# Fitting an Antibody to Strands and Polar Loops

How does a binder grip a surface where aromatic rings lie beside charged loops? Rings invite close packing, while polar groups need new partners for the water they give up. This is the problem posed by our target, a PadR family transcriptional regulator from Hungatella, and our binder is an antibody Fv. All structures and binding effects here come from computation rather than measurement.

Target sequence: MKYNKELLKGTTPMLVLTLLSTKDMYGYEIIKKMEEISNYSLSVKQGSLYPILHNLEEDGCLVAYWEETNSDRKKKFYHITDLGLKKLDYLINEWNHYSESIYSVINRKKIYD

Starting design: VH: QVQLQESGAELVRPGASVKLSCKASGYTYTGSSSNWVKQRPGQGLEWIGNIKIDDGKTNYNQKFKDKATLTVDKSSNTAYIQLSSPTSEDSAVYYCTRKQGAGTYWGQGTTLTVSA VL: DIQLTQSPALMSASPGEKVTMTCSASSSVSDVYWYQQKPRSSPKPWIYLAKLLTSGVPARFSGSGSGTSYSLTISSMEAEDAATYYCQQLYSYPYTFGGGTKLELK

The two are predicted to dock like this:
């Protein structure tokens, strides 16, 4: 199933922070992991991801660092900060509340009770 | 959080190969590596090398490439260092460490004594 | 190999004094890591990514620096801070350590 791109765009910061809460990753690794976990139903282009990473870094939610890998090439990894974890918690809570509100309308839950 | 349990102290004669172990427990993730660090009595820390837990690929400090052999048993989450042809210069505490992203975790250390 | 030079090798401080020690890299690194080691104990992660405190480290500690020059600062020395502090770079292999700064209570 392919999702509306505006829905994906609005949730991508939350998904990125979620992935980075499990381990530090470099940009391409974030893309691959998001695809794998979603059974390839979510796809984020590099051109869309890197501006989001940059904004999260400027906001203090991520710290970037360079490190040599097994391939002997240095990669730019992202580490979620305590501030980033707080933002993630906020975004998840907002999403849960929002999605419950949406479901109440879609399911026509007890309008007249 | 990961906890590292190293094997017990060893007393060996010169030339008798020795293998030290480091078992990890707790949360470990893809891309983590086991590192080994040497500290001689009253001296500083030397990085020996590392091994990636997932695929067994190794990186050695050139100083130790002919002394140390790093291996891993992925199923038991245990890393090993084998020291070939030990001499008195190899008497030290050997620490295993785990690197997971920016985080590092340290074992309690294993004392190796190479007797005359 | 990237050499890390720690300065001073030995220093003393009285309770309440501000303490600053340095770690200088022979070429630019992304960050350094700091470890505290007391006698007969393993090194403990103390500061990572140059400036982030490991959980449980007192707020009087801070780290700073970039490129080739890094420092660890204790805003107000306490007796329990007497230890040897090591820096390490995890930027490129081999992952070298500095020679250490021994901090004593005066």
């Amino acid at each position: 199933m392919k999702y509306n791109k505006e829905l994906l765009k609005g949730t991508t910061p939350m998904l990125v922070l979620t992935l980075l809460s499990t381990k530090d990753m470099y940009g391409y690794e974030i893309i691959k992991k998001m695809e794998e976990i979603s059974n390839y139903s979510l796809s984020v282009k590099q051109g869309s991801l890197y501006p989001i990473l940059h904004n999260l870094e400027e906001d203090g939610c991520l710290v970037a660092y360079w490190e040599e890998t097994n391939s002997d090439r240095k990669k730019k990894f992202y580490h979620i900060t305590d501030l980033g974890l707080k933002k993630l918690d906020y975004l998840i809570n907002e999403w849960n509340h929002y999605s419950e509100s949406i479901y109440s309308v879609i399911n026509r839950k007890k309008i007249y009770d | 959080q990961v906890q590292l349990q190293e094997s017990g102290a060893e007393l060996v004669r010169p030339g008798a190969s020795v293998k030290l172990s480091c078992k990890a427990s707790g949360y470990t993730y893809t891309g983590s590596s086991s590192n080994w660090v040497k500290q001689r009595p009253g001296q500083g820390l030397e990085w020996i090398g590392n091994i990636k837990i997932d695929d067994g690929k190794t990186n050695y400090n050139q100083k130790f490439k002919d002394k140390a052999t790093l291996t891993v048993d992925k199923s038991s989450n245990t890393a090993y260092i084998q020291l070939s042809s030990p001499t008195s210069e190899d008497s030290a505490v050997y620490y295993c460490t785990r690197k997971q992203g920016a985080g590092t975790y340290w074992g309690q250390g294993t004392t190796l004594t190479v007797s005359a | 190999d990237i050499q890390l030079t720690q300065s001073p090798a030995l220093m003393s401080a009285s309770p309440g004094e501000k303490v600053t020690m340095t770690c200088s890299a022979s070429s630019s690194v992304s960050d350094v890591y700091w470890y505290q080691q007391k006698p007969r104990s393993s090194p403990k992660p103390w500061i990572y990514l140059a400036k982030l405190l490991t959980s449980g480290v007192p707020a009087r500690f801070s780290g700073s620096g970039s490129g080739t020059s890094y420092s660890l600062t204790i805003s107000s020395m306490e007796a329990e801070d007497a230890a040897t502090y090591y820096c390490q770079q995890l930027y490129s292999y081999p992952y070298t350590f500095g020679g250490g700064t021994k901090l004593e209570l005066k």

Numbering is sequential along each chain, and binder residues carry the label VH or VL.

The site centres on target strands bearing Tyr65, Trp66, Lys74 and His79, with target loops around Asp24 and Asn70. The starting design is our current lead until a trial improves on it.

## CDR-H3, CDR-L3 and CDR-H2

Q: After VH G101R/VL Y91M, is the binder predicted to attach better?

A: No, it is predicted to attach far less well, and no reliable complex emerges. VH Gly101 sits against target Asp24, Tyr65 and Glu67, while VL Tyr91 packs against target Trp66 and Lys74. Arginine may crowd the first site, and methionine may poorly replace a flat ring.

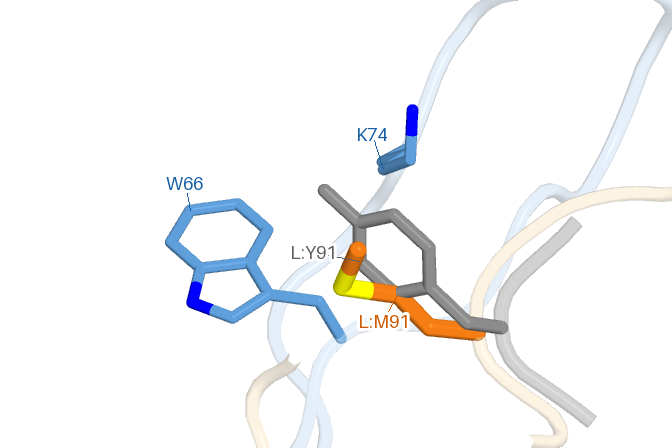
VL Y91M beside target Trp66 and Lys74, with the old side chain gray, the new one orange and target residues blue. Only one of the repeated predictions is pictured each time, with dashes for its possible hydrogen bonds; the text goes by what most predictions agree on, which may be fewer bonds.

Q: Before we order VH K52Y/VH T104V, should we expect it to hurt binding?

A: No, it is predicted to help, and it becomes the current lead. VH Lys52 rests against target Asn70, whereas tyrosine only grazes that residue and target Glu68. VH position 104 makes no lasting contact either way. Elsewhere, VH Asp55 and VL Tyr48 gain hydrogen bonds to target Asn70 and His79 respectively, and VL Lys51 meets target Val63, while VH Thr30, VH Asn59 and VL Ser30 lose hydrogen bonds. The benefit may come from this resettling.

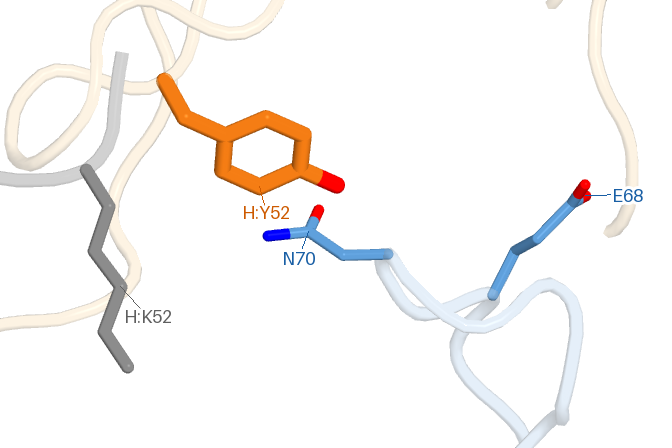
VH K52Y beside target Glu68 and Asn70.

## The VL face and the target strands

Q: Is VH Y29G/VL S30R predicted to bind better or worse than the current lead?

A: Far worse, with no dependable placement on the target. Glycine removes the VH Tyr29 ring that lies against target Lys23, and arginine may be hard to accommodate where VL Ser30 skims target Tyr65 and Trp66. Either could be responsible.

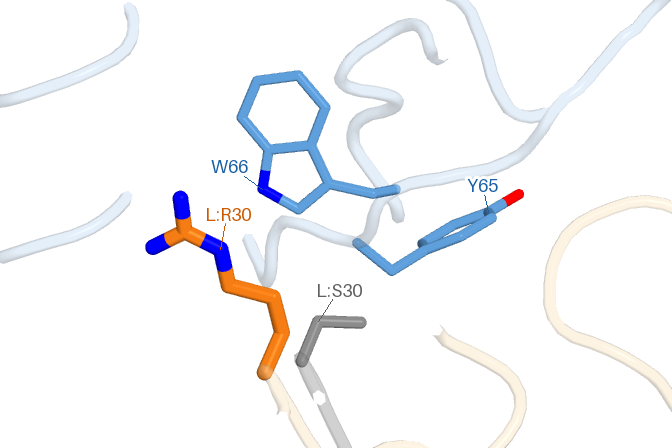
VL S30R beside target Tyr65 and Trp66.

Q: What is the computed effect of VL Y91D/VL S92R?

A: Negative. VL Asp91 forms a salt bridge with target Lys74 but gives up tyrosine's packing against that lysine and target Trp66. VL Arg92 loses serine's hydrogen bond to the same lysine. The new charge pair apparently cannot repay these losses.

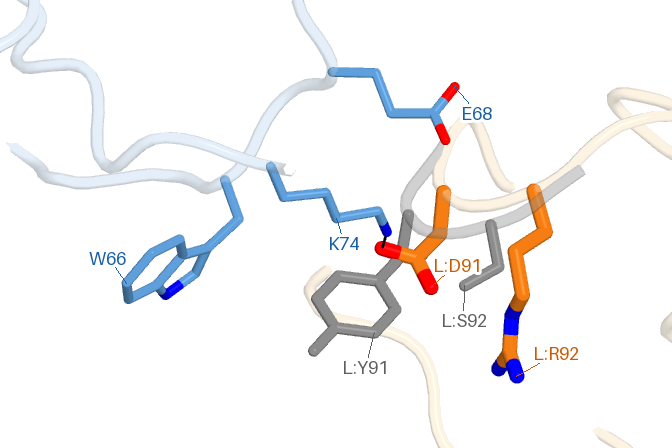
VL Y91D/VL S92R beside target Trp66, Glu68 and Lys74.

Q: Say we build VH A102S/VL Y48Q. Gain, loss or no real change?

A: A large predicted loss. VH Ser102 keeps alanine's contacts and adds hydrogen bonds to target Asp24 and His79. VL Gln48, however, loses tyrosine's packing and hydrogen bond with that histidine. The missing ring may matter, or burying a hydroxyl may cost more than its bonds return.

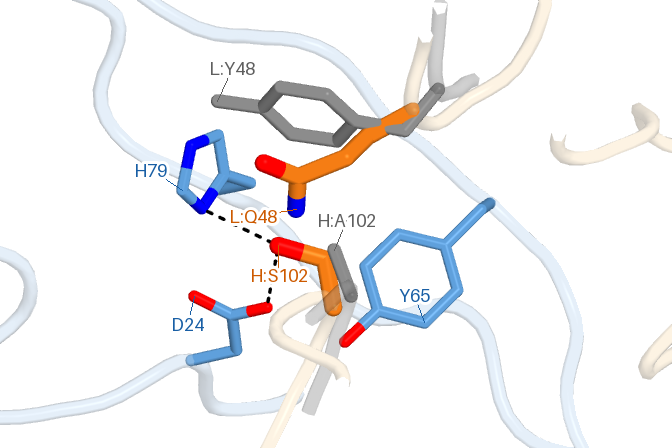
VH A102S/VL Y48Q beside target Asp24, Tyr65 and His79.

## CDR-H2 and the target's Asn70 loop

Q: Does VH D55E/VL Y93P improve complementarity?

A: No, modelled binding is about unchanged, so the current lead stays. VH Glu55 trades aspartate's hydrogen bond to target Asn70 for packing, and VL Pro93 brushes target Glu68 as tyrosine does. That hydrogen bond seems replaceable.

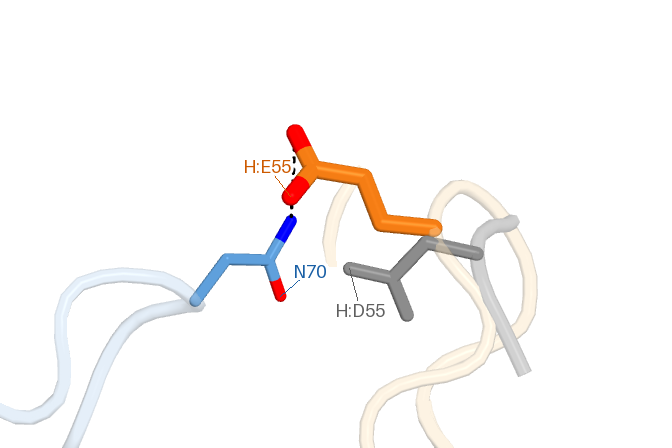
VH D55E beside target Asn70.

Q: Does the binder attach better after VH Y52S/VL Y91D?

A: No, it is predicted to attach much less well. VH Ser52 loses tyrosine's light contact with target Glu68 and Asn70, and VH Asp55 loses its bond to that asparagine. VL Asp91 keeps a backbone hydrogen bond to target Lys74 but again sacrifices the ring's packing. Both sites may suffer from shorter side chains.

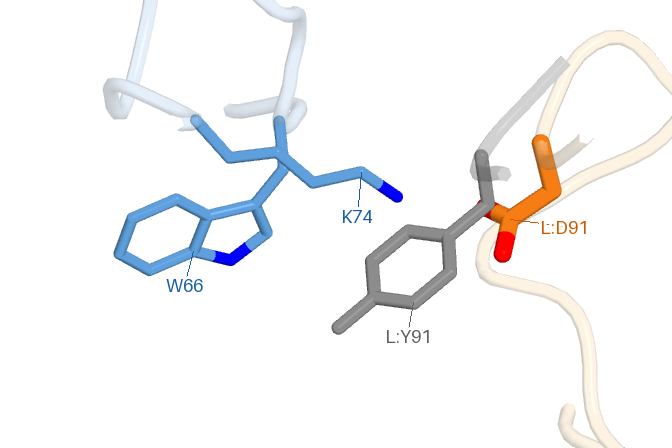
VL Y91D beside target Trp66 and Lys74.

Q: Would VH Y27L/VH Y52R hurt binding?

A: Yes, predicted binding suffers badly. VH Leu27 loses a glancing contact with target Thr22. VH Arg52 bonds to the backbone of target Thr69, lies against target Asn70 and forms a salt bridge with target Asp72, while VH Asp55 loses its hydrogen bond. These contacts do not readily explain so large a drop.

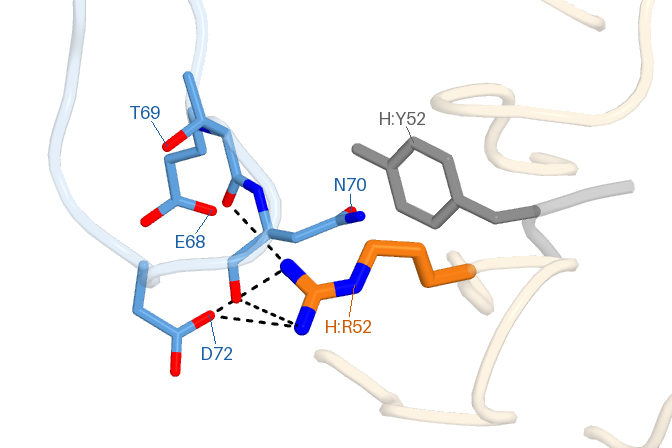
VH Y52R beside target Glu68, Thr69, Asn70 and Asp72.

Q: Does VH Y52N/VL S30M bind better or worse than the current lead?

A: Worse; computed binding drops sharply. VH Asn52 retains only a faint contact with target Asn70, while VL Met30 packs against target Trp66, which serine merely skims. The contacts leave the cause unclear, though every pair that removes VH Tyr52 has fared poorly.

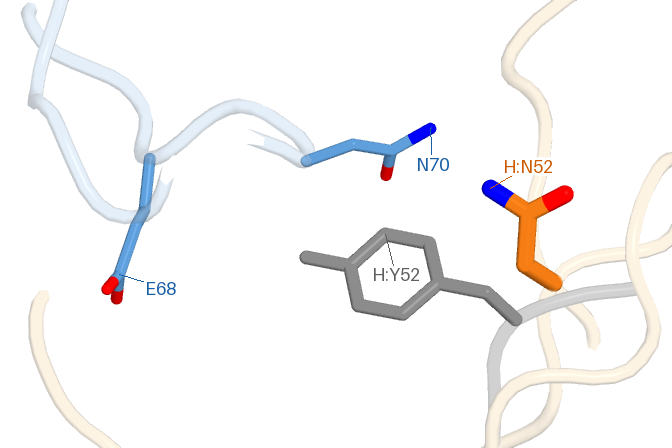
VH Y52N beside target Glu68 and Asn70.

## CDR-L2, CDR-H3 and the surrounding loops

Q: What is the predicted effect of VH D55M/VL L52V?

A: Strongly negative, with no trustworthy bound arrangement. Methionine cannot reproduce the hydrogen bond from VH Asp55 to target Asn70. VL Leu52 lies against target Val63 and Thr81, which the shorter valine may struggle to reach.

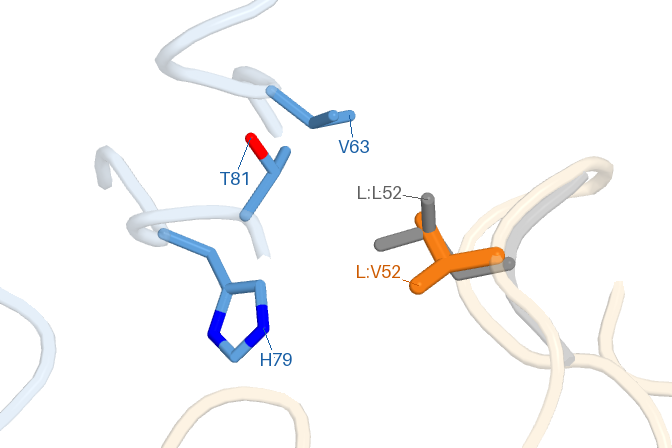
VL L52V beside target Val63, His79 and Thr81.

Q: Suppose we introduce VH D55Y/VH A102V. Gain, loss or neither?

A: A large computed loss, and the binder's placement becomes uncertain. VH Ala102 nestles against target Tyr65 and His79 while its backbone bonds to target Asp24 and Tyr65. Branched valine may push that backbone away, although a bulky VH Tyr55 beside target Asn70 could also be responsible.

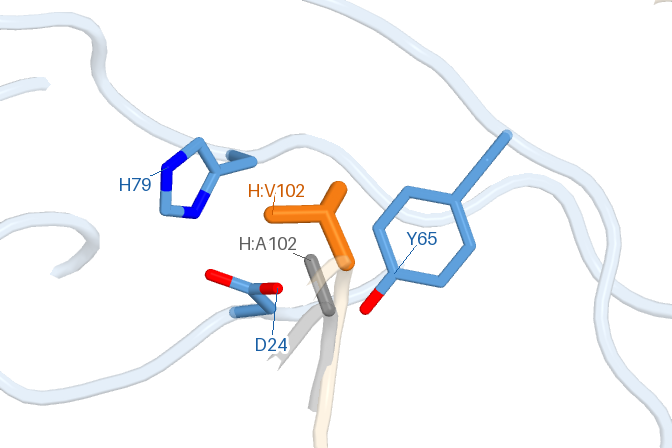
VH A102V beside target Asp24, Tyr65 and His79.

Q: Does VH K57Y/VL Y93K improve the fit?

A: No, predicted binding is about the same, and neither substitution is kept. VH Tyr57 retains lysine's packing against target Asn70 but loses the bond to its backbone. VL Lys93 replaces a faint contact with hydrogen bonds to target Glu68 and Thr69 and a salt bridge to target Asp72. Gains and losses may cancel.

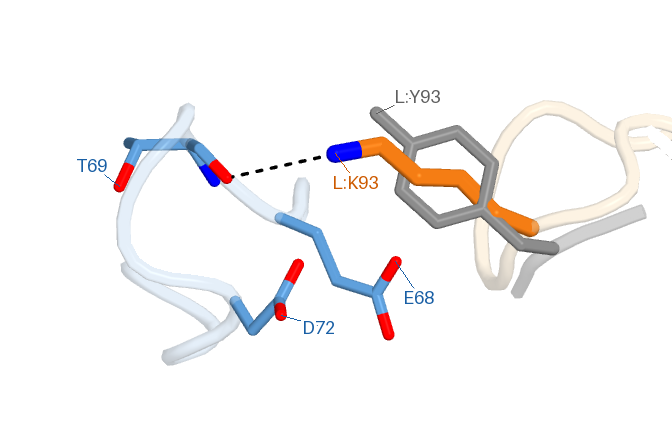
VL Y93K beside target Glu68, Thr69 and Asp72.

Q: With VH Y29N/VL L52H, does the binder hold on better?

A: No, it is predicted to hold far less well, with no convincing complex. VH Tyr29 packs against target Lys23, and VL Leu52 against target Val63 and Thr81. The more polar replacements may cover those carbon surfaces poorly.

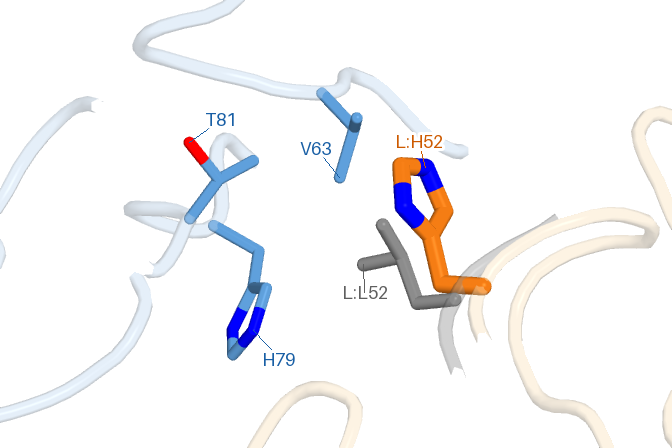
VL L52H beside target Val63, His79 and Thr81.

Q: Before VH G101I/VL S92Y goes on an order sheet, does it hurt binding?

A: Yes, modelled binding suffers greatly, leaving no reliable structure to inspect. Isoleucine adds bulk where VH Gly101 approaches target Asp24 and Tyr65, and tyrosine replaces the VL Ser92 side chain that bonds to target Lys74. Crowding is plausible at either site.

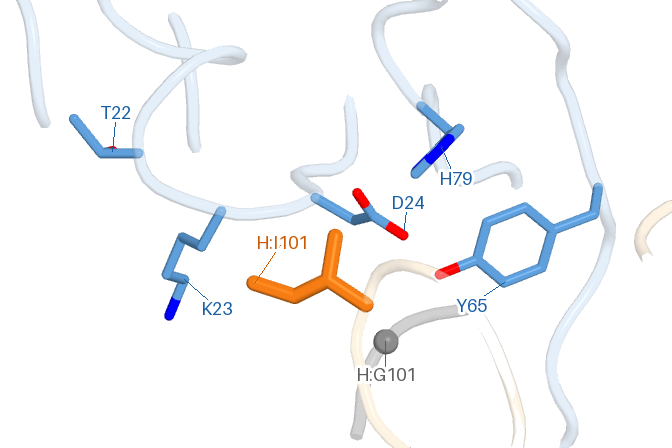
VH G101I laid onto the earlier design's pose, beside target Thr22, Lys23, Asp24, Tyr65 and His79.

## CDR-L1, CDR-H1 and CDR-H3

Q: Is VL S30D/VL D31N better or worse than the current lead?

A: Better; predicted binding improves, and this becomes the current lead. Where serine makes only slight contact, VL Asp30 packs against target Trp66 and bonds to its backbone. VL Asn31 grazes target Tyr65 as aspartate does. VH Tyr52 also gains packing against target Asn70 and a bond to the backbone of target Glu68. A carboxylate suits an exposed backbone NH, but removing the neighbouring charge may matter too.

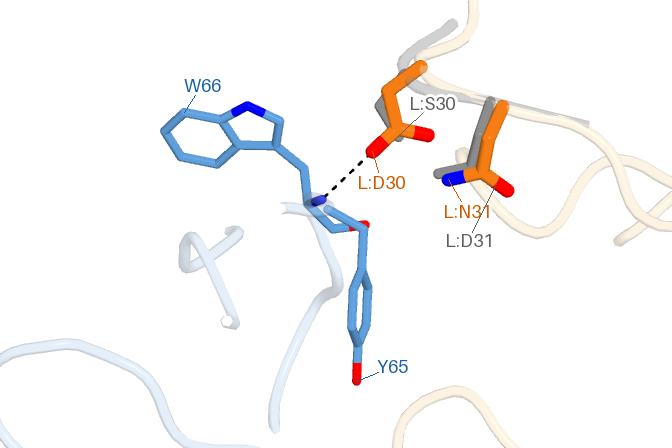
VL S30D/VL D31N beside target Tyr65 and Trp66.

Q: What is the modelled effect of VH Y27G/VH G103I?

A: Positive, and both substitutions join the current lead. VH Gly27 gives up the bond that tyrosine now makes to the backbone of target Thr22. VH Ile103 packs against target His79, where glycine has no steady contact, and VH Tyr29 gains a bond to the backbone of target Asp24. Covering the histidine ring plausibly helps, though the two substitutions are not tested apart.

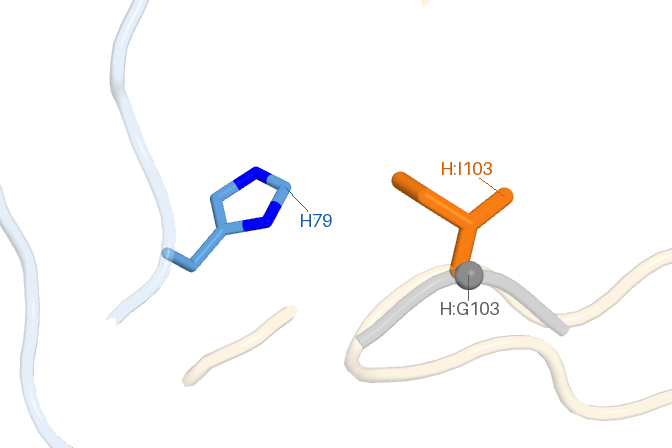
VH G103I beside target His79.

Q: Say we make VH G101S/VL Y91D. Gain, loss or no real change?

A: A large predicted loss. VH Ser101 presses against target Asp24, which glycine only brushes, while VH Tyr29 loses its hold on target Lys23 and Asp24, and VH Asp55 its bond to target Asn70. VL Asp91 again forfeits packing against target Trp66 and Lys74. Serine may displace neighbouring loops, but the missing ring could also explain the drop.

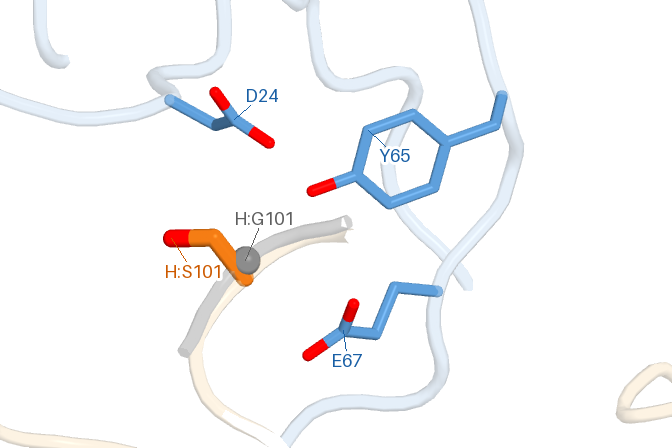
VH G101S beside target Asp24, Tyr65 and Glu67.

## The whole interface

The best design carries VH Y27G/K52Y/G103I/T104V and VL S30D/D31N. It is predicted to bind far better than the start, with a confidently modelled interface.

Final design: VH: QVQLQESGAELVRPGASVKLSCKASGGTYTGSSSNWVKQRPGQGLEWIGNIYIDDGKTNYNQKFKDKATLTVDKSSNTAYIQLSSPTSEDSAVYYCTRKQGAIVYWGQGTTLTVSA VL: DIQLTQSPALMSASPGEKVTMTCSASSSVDNVYWYQQKPRSSPKPWIYLAKLLTSGVPARFSGSGSGTSYSLTISSMEAEDAATYYCQQLYSYPYTFGGGTKLELK

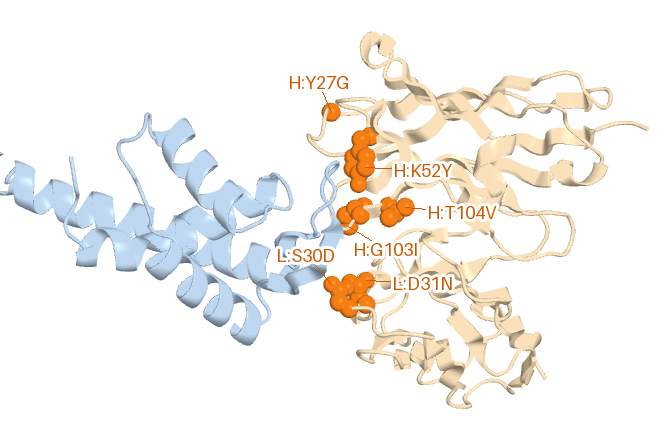
The final complex, with the target pale blue, the binder pale orange and side chains that differ from the start as orange spheres.

What does this target want? The predictions favor aromatic and aliphatic cover for its strands: VL Tyr91 on target Trp66 and Lys74, VL Tyr48, VL Leu49 and VH Ile103 around target His79, and VL Leu52 on target Val63 and Thr81. Beside target Asp24 and Tyr65, they favor the small VH Gly101 and VH Ala102.

Around that centre, the favored design places VH Tyr29 against target Lys23, bonds VL Asp30 to the backbone of target Trp66 and pairs VH Lys99 with target Glu67. VH Tyr52, VH Asp55 and VH Lys57 offer target Asn70 a ring and polar partners.

Because substitutions come in pairs, lessons about single positions remain inferences. Still, the predictions argue against enlarging VH positions 101 and 102, removing the rings at VH positions 29 and 52, or trading the packing of VL Tyr48, VL Leu52 or VL Tyr91 for more polar side chains, even when a new salt bridge appears.